# Binder variants against a Bacteroides RelE/ParE protein

The target was a RelE/ParE family plasmid stabilization system protein from Bacteroides.

Target sequence: MKIKTYPETTQELRKIAAFCKQQWSIEIAHRLIETYQRNKKRLSSNSYMAPIEPLLVNREYVYRGLLIHKYCKVIYRIDETAGIIYIVDVWDTRREPHEI

Starting minibinder sequence: MLRRILRRFRRLARRLLHVLRTGVFDDDATIQATTDAVGQILRLQLTISFAIDNDDDLTEDEKRRIARQVRRTVRRIVRDYRRVMRRVRRARQ

Here is the predicted structure of the unmutated complex.
Amino acid sequence: MKIKTYPETTQELRKIAAFCKQQWSIEIAHRLIETYQRNKKRLSSNSYMAPIEPLLVNREYVYRGLLIHKYCKVIYRIDETAGIIYIVDVWDTRREPHEI
Amino acid sequence: MLRRILRRFRRLARRLLHVLRTGVFDDDATIQATTDAVGQILRLQLTISFAIDNDDDLTEDEKRRIARQVRRTVRRIVRDYRRVMRRVRRARQ
């Protein structure tokens, strides 16, 4: 399946990576980015790998949350008819989820 | 827009790889400027990833090729940066 990414996702991941660079090191930020890219690739061949996100039930779309790092969860939805996975957000799991 | 972002990435990456291999890192301002440039490379990697994902004109093979090229280049930069920072740390013992 193809991947499409909402701009909010990129901005949130940039914030998490910037926090890691600022607080710990370039290496930790780079590792997070590589982990994100690897898991995004896995989604394209295994769309249902993550559970339905319990914090987003009863929404217009069915959202799933893929935990890629202890501090980082990728929120996505599947459009089977279009053959597209939409990555809609990235949550910093140390903070309250913001609204989608 | 992807073309312009890739051109900027390639230009910065080429300059940064040269600096990391040939530069002198004995003052904090040079070390900080280099660290900031590596951080900018990581930001560009994410911007390119977003642009590739949402590009309707590229084939999937072209997307994979660009992503692989960017990933390899970033890995070289981070590897060389790590080597530089190890040398800086040893010199300051």
């Amino acid at each position: 399946m193809k991947i499409k990414t909402y701009p909010e996702t990129t901005q949130e991941l940039r914030k998490i990576a910037a926090f890691c660079k600022q607080q710990w090191s370039i290496e930790i930020a780079h590792r997070l980015i590589e982990t994100y890219q690897r898991n995004k690739k896995r989604l394209s061949s295994n769309s249902y790998m993550a559970p339905i996100e319990p914090l987003l039930v009863n929404r217009e779309y069915v959202y799933r949350g893929l935990l890629i790092h202890k501090y980082c969860k990728v929120i996505y939805r599947i459009d089977e008819t279009a053959g597209i996975i939409y990555i809609v957000d990235v949550w910093d799991t140390r903070r309250e989820p913001h609204e989608i | 827009m992807l073309r312009r972002i890739l051109r900027r990435f390639r230009r910065l990456a080429r300059r940064l790889l040269h600096v990391l291999r040939t530069g002198v890192f004995d003052d904090d301002a040079t070390i900080q400027a280099t660290t900031d440039a590596v951080g900018q490379i990581l930001r560009l990697q994410l911007t390119i990833s977003f642009a590739i994902d949402n590009d309707d004109d590229l084939t999937e093979d072209e997307k994979r090729r660009i992503a692989r090229q960017v990933r390899r280049t970033v890995r070289r930069i981070v590897r060389d940066y790590r080597r530089v920072m190890r040398r800086v740390r040893r010199a300051r013992q």

All structures and binding outcomes here were predicted computationally rather than measured.

## The target's strand and Lys40

The first design changed binder asparagine 54, which hydrogen-bonded to the backbone of target Thr5, to tyrosine. Predicted binding weakened sharply relative to the starting sequence, which remained the reference. The complex could not be placed reliably, perhaps because a bulky ring cannot replace a small amide against the strand.

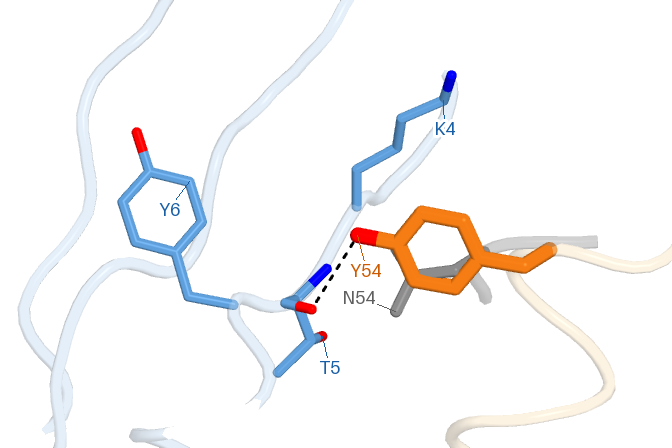
Asparagine 54 to tyrosine, with the old side chain gray, the new one orange, and target Lys4, Thr5 and Tyr6 blue. Dashes in these pictures mark polar contacts in a single prediction; the text goes by what most predictions agree on, which may be fewer bonds.

Serine 49, on the binder's second helix, hydrogen-bonded to target Gln37 and Lys40 and was changed to aspartate. This favored predicted binding, and the design became the reference. Asp49 kept the bond to Gln37 and formed a salt bridge with Lys40, while binder Asp53 gained packing against target Thr5. Pairing the lysine with another negative charge probably explained the gain.

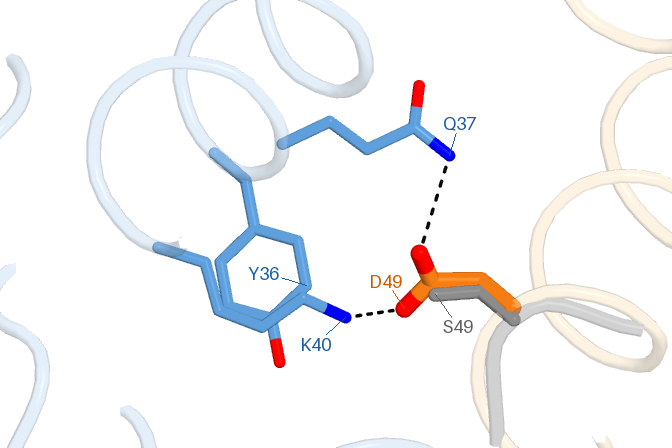
Serine 49 to aspartate, beside target Tyr36, Gln37 and Lys40.

Next came leucine 46 to proline, aspartate 53 to asparagine and tyrosine 81 to phenylalanine. On the target, the leucine had touched Leu13, Arg14 and Ile33, the aspartate Thr5 and Lys40, and the tyrosine Ile26. The binder was predicted to hold far less firmly, and no dependable pose emerged. Proline may have disrupted the helix and asparagine would forfeit a salt bridge, but the effects could not be separated.

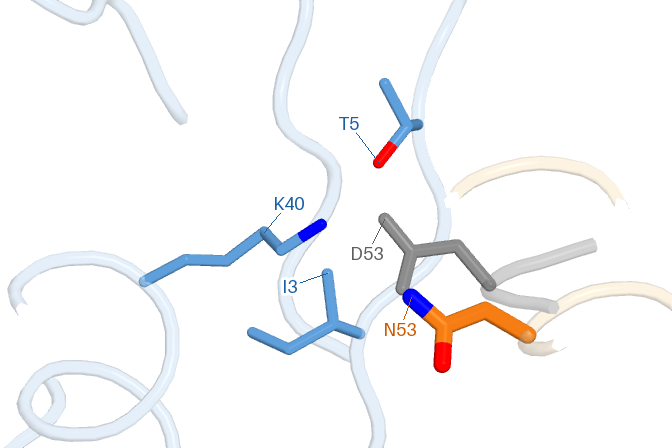
Aspartate 53 to asparagine, laid onto the reference pose near target Ile3, Thr5 and Lys40.

Arginine 71, on the binder's third helix, only grazed target Glu34 and was changed to tyrosine. Modelled binding was about unchanged, so arginine stayed. The ring rested against Glu34, apparently too peripheral a contact to matter.

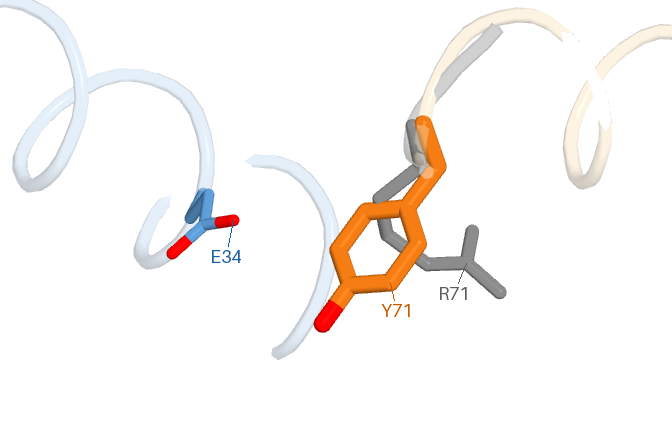
Arginine 71 to tyrosine, beside target Glu34.

Changing phenylalanine 50 to alanine removed a ring that lay across target Thr5, Tyr6, Pro7 and Thr10. This was roughly neutral for predicted binding and was not kept. Alanine reached only Thr5, and binder Asp53 shifted its packing from target Thr5 to Ile3. The ring seemed to contribute less than its broad footprint suggested.

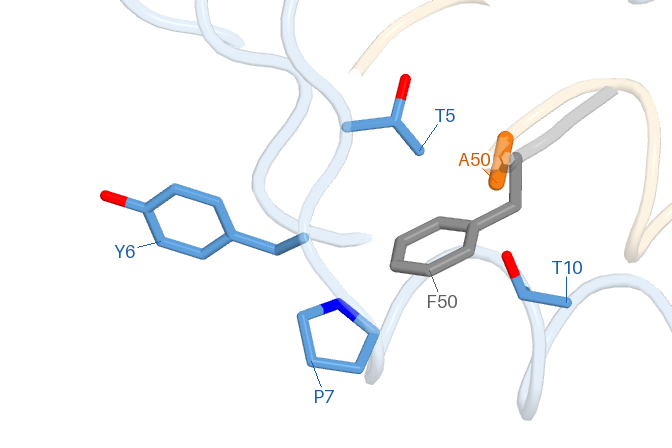
Phenylalanine 50 to alanine, with target Thr5, Tyr6, Pro7 and Thr10.

Another design combined leucine 46 to arginine, phenylalanine 50 to tyrosine and aspartate 53 to glutamate, altering the face that met the target from Leu13 and Ile33 across to Thr5 and Lys40. The modelled hold was much weaker, with no trustworthy placement. Burying a charge at position 46 was a plausible cause, though the longer acid or the added hydroxyl could also have interfered.

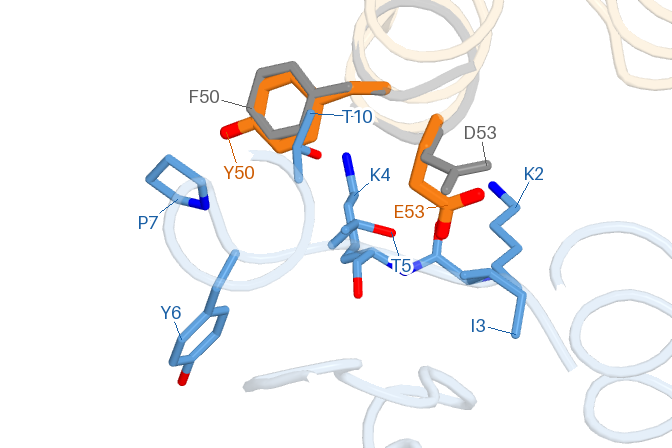
Aspartate 53 to glutamate and phenylalanine 50 to tyrosine, laid onto the reference pose beside target Lys2 through Pro7 and Thr10.

## Around target His30 and the rim

Binder valine 78, which sat against target His30, was changed to histidine. Predicted binding improved, and this became the reference, carrying Asp49 and His78. The histidine touched target Ile26 and Glu27 as well as His30, and binder Gln45 gained a hydrogen bond to target Gln37. The larger, polar ring probably covered this partly polar surface better.

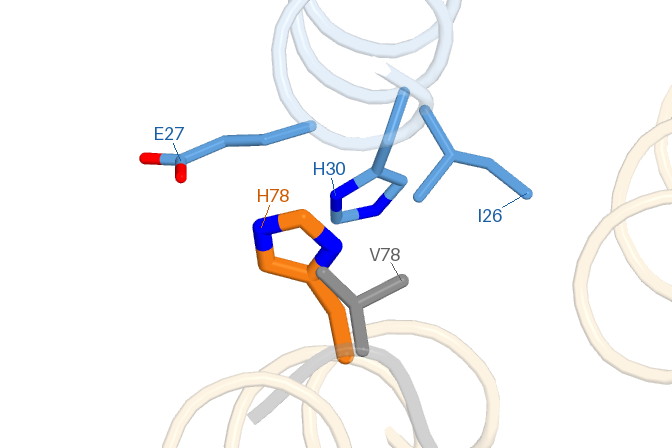
Valine 78 to histidine, with target Ile26, Glu27 and His30.

In a binder loop, aspartate 56 formed a salt bridge with target Lys4. Changing it to glutamate was computed to be about neutral, and aspartate stayed. Glu56 scarcely reached the lysine, suggesting that this bridge was worth little.

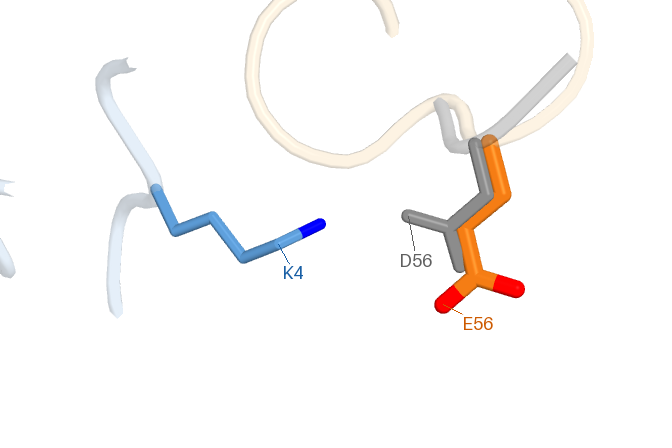
Aspartate 56 to glutamate, beside target Lys4.

Binder glutamate 60, which brushed target Lys2, was changed to lysine. The binder was predicted to hold about as firmly, and the reference stood. Lys60 made no lasting contact, which probably explained why reversing the charge was tolerated. Elsewhere, binder Asp36 gained a salt bridge to target Lys21, and binder Gln45 lost its hydrogen bond.

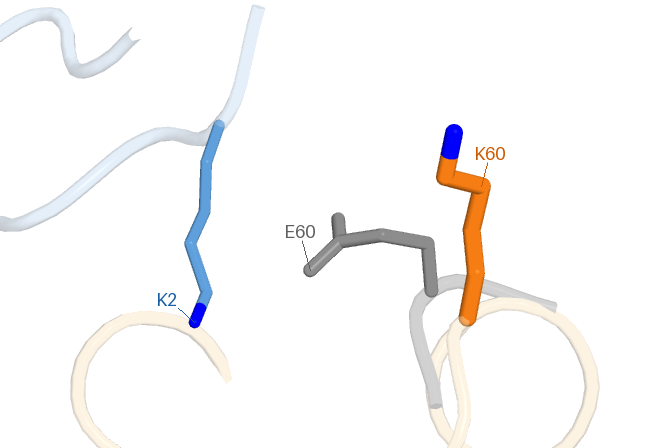
Glutamate 60 to lysine, near target Lys2.

## The central face of the binder's second helix

Phenylalanine 50, still covering target Thr5 through Pro7 and Thr10, was next changed to aspartate. Predicted binding weakened relative to the reference. Asp50 touched only Thr10, to which it hydrogen-bonded. Since alanine had been tolerated, the cost likely came from putting a charge on a partly nonpolar patch rather than from losing the ring.

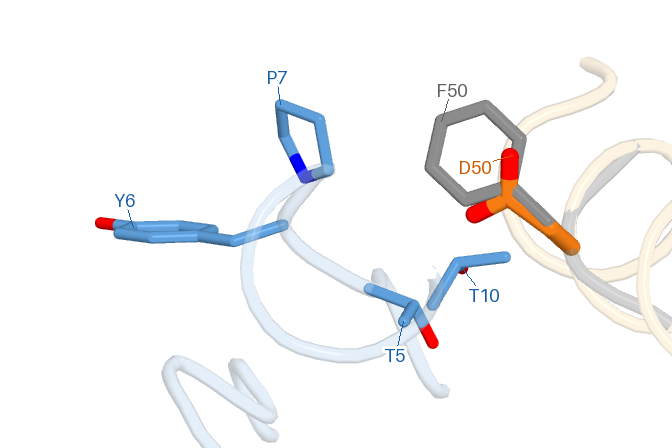
Phenylalanine 50 to aspartate, with target Thr5, Tyr6, Pro7 and Thr10.

Leucine 42 to tyrosine, leucine 46 to isoleucine and histidine 78 to arginine came together. On the target, the first leucine had contacted Ile26, Ala29, His30 and Ile33, the second Leu13, Arg14 and Ile33, and the histidine Ile26, Glu27 and His30. The combination strongly disfavored modelled binding. Tyr42 lost target Ala29, Ile46 added target Thr10, and Arg78 left Ile26 and Glu27 to bond with target His30 and Glu34. These plentiful contacts did not explain so large a drop.

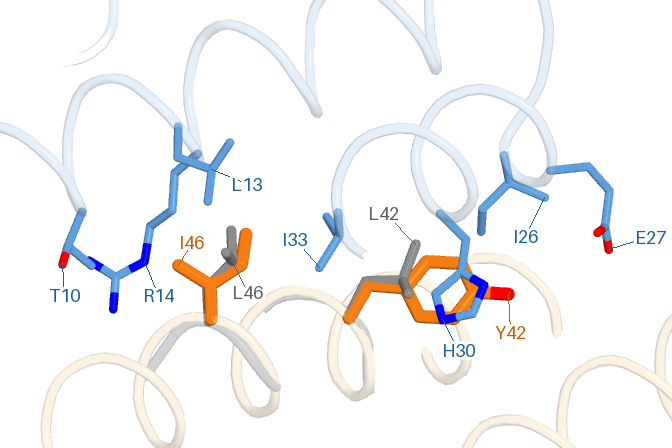
Leucine 46 to isoleucine and leucine 42 to tyrosine, with target Thr10, Leu13, Arg14, Ile26, Glu27, His30 and Ile33.

Binder aspartate 53, which hydrogen-bonded to target Thr5 and paired with target Lys40, was changed to lysine. The predicted hold was far looser. The binder adopted a different pose, in which Lys53 had no stable partner. Repulsion from Lys40, added to the lost bonds, probably dislodged it.

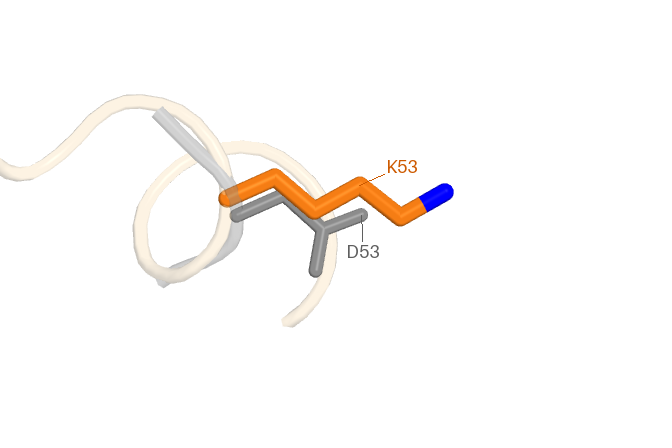
Aspartate 53 to lysine, with the old binder laid onto the new pose and no target residue near enough to draw.

Changing aspartate 49 to glutamine replaced the acid that engaged target Gln37 and Lys40. Computed binding weakened. Glutamine lay against Gln37 with neither the hydrogen bond nor the salt bridge, and binder Gln45, Asp53 and Val74 lost some packing, although Asp36 paired with target Lys21. With serine and glutamine both behind aspartate, negative charge appeared to be what mattered here.

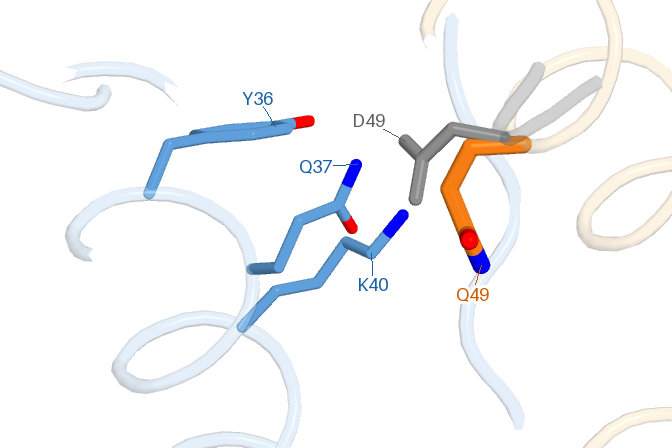
Aspartate 49 to glutamine, beside target Tyr36, Gln37 and Lys40.

## Target Arg14 and the flanks

One design joined arginine 43 to tryptophan, glutamate 60 to glutamine and arginine 75 to proline. Arg43 had sat near the like charge of target Arg14, Glu60 had skimmed target Lys2, and Arg75 had formed a salt bridge with target Glu34. The set was about neutral for predicted binding and was not carried forward. Trp43 lay on target Arg14, Ala17 and Ala18, Gln60 stayed marginal, and Pro75 lost the bridge. Binder Leu42 also left target Ile26, and binder Arg71 approached the positive target Lys41. Gains and losses may have cancelled.

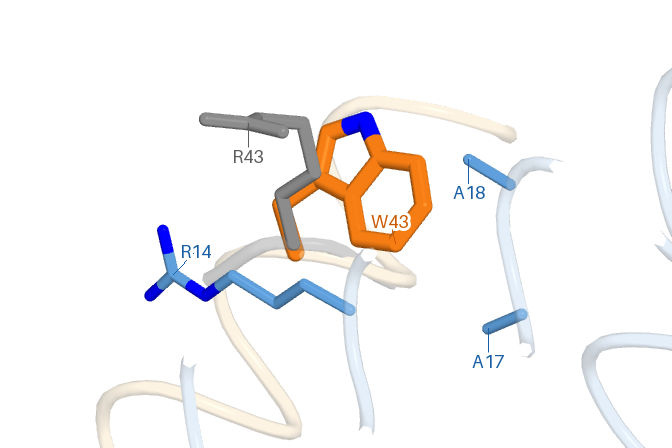
Arginine 43 to tryptophan, with target Arg14, Ala17 and Ala18.

Glutamate 60, at the fringe by target Lys2, was then changed to methionine. The binder was expected to hold about as firmly, so glutamate stayed. Methionine found no consistent partner, though binder Asp36 again paired with target Lys21. Position 60 seemed to lie outside the working interface.

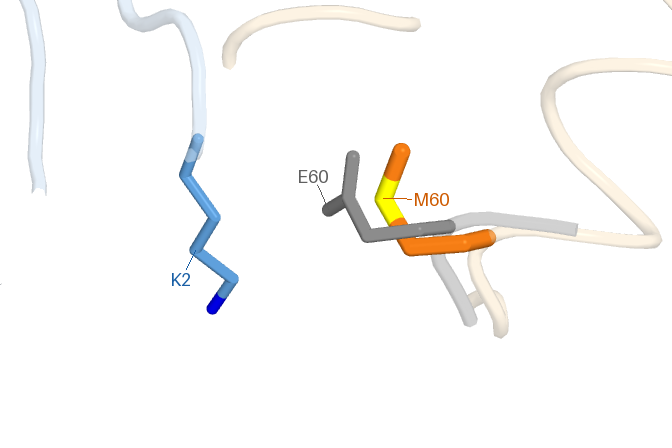
Glutamate 60 to methionine, near target Lys2.

Glutamine 45 to methionine, aspartate 49 to serine and histidine 78 to arginine were combined. On the target, the glutamine had met Ile33 and Gln37, the aspartate Gln37 and Lys40, and the histidine Ile26, Glu27 and His30. Together they heavily disfavored predicted binding. Both hydrogen bonds to Gln37 vanished, and Ser49 offered Lys40 only a hydrogen bond. Arg78 bonded to target His30 and Glu34 but approached the positive target Arg31, while binder Arg75 lost Glu34. Both designs containing Arg78 fared badly, which made it a suspect, though it was never tested alone.

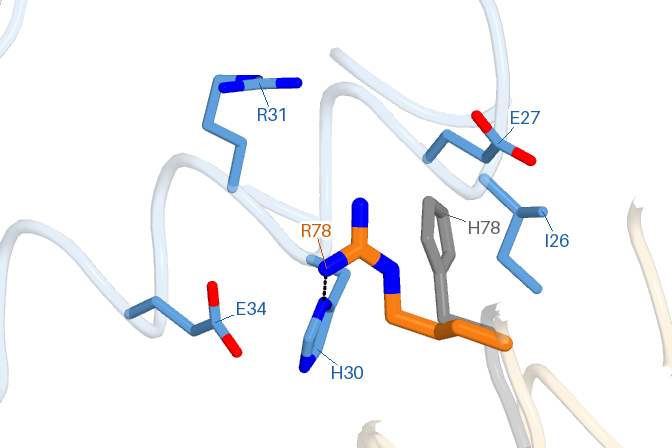
Histidine 78 to arginine, with target Ile26, Glu27, His30, Arg31 and Glu34.

Threonine 35 to glutamate came with arginine 43 to serine and histidine 78 to valine. On the target, the threonine had grazed Ile26, the arginine had faced Arg14, and the histidine had covered Ile26, Glu27 and His30. The binder was predicted to hold more firmly, and this became the reference. Glu35 packed against target Lys21 and Ile26, Ser43 hydrogen-bonded to target Arg14, and Val78 touched target Ile26 and His30. Binder Asp36 gained its bridge to Lys21, while Gln45 lost its bond to target Gln37. Because valine had earlier trailed histidine, the gain plausibly came from new packing at position 35 or relieved repulsion at 43, but neither was isolated.

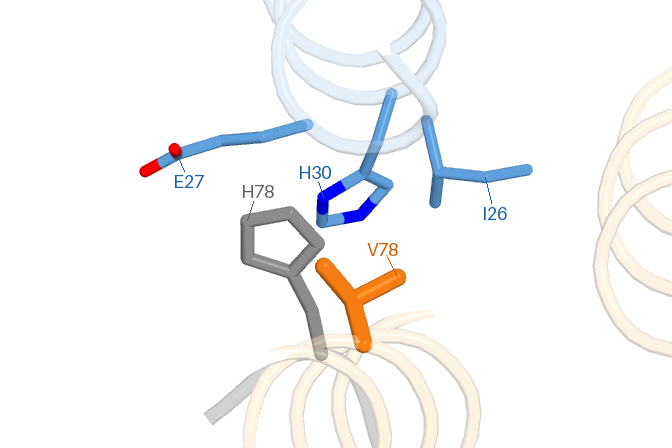
Histidine 78 to valine, with target Ile26, Glu27 and His30.

## The whole interface

That design was the best overall, with predicted binding far better than the start. It differed by threonine 35 to glutamate, arginine 43 to serine and serine 49 to aspartate.

Final sequence: MLRRILRRFRRLARRLLHVLRTGVFDDDATIQATEDAVGQILSLQLTIDFAIDNDDDLTEDEKRRIARQVRRTVRRIVRDYRRVMRRVRRARQ

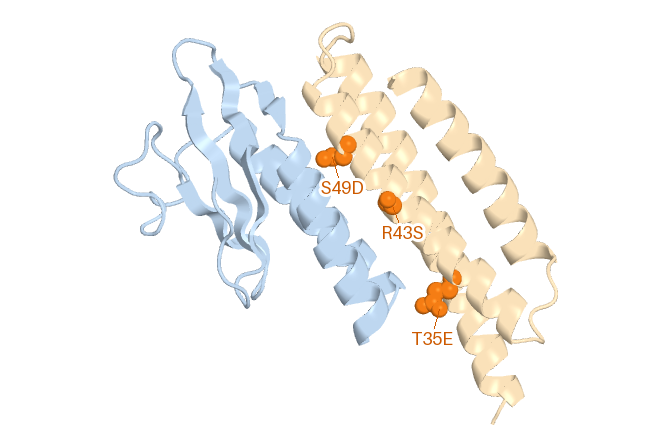
The final complex, with the target pale blue, the binder pale orange, and side chains that differ from the start as orange spheres.

The predictions most clearly favored binder aspartates at 49 and 53 around target Lys40, with a compact Asn54 bonding to the backbone of target Thr5. The better designs also kept Leu42 and Leu46 against the nonpolar surface around target Ile33, although these were only changed in combinations. Histidine or valine suited position 78, and the best design paired an acid at 35 with a small polar residue at 43. Binder positions 56, 60 and 71 tolerated what was tried, and 50 accepted either phenylalanine or alanine. The predictions argued against lysine at 53, a bulky ring at 54, an acid at 50 and a neutral residue at 49, and less certainly against proline or arginine at 46 and arginine at 78.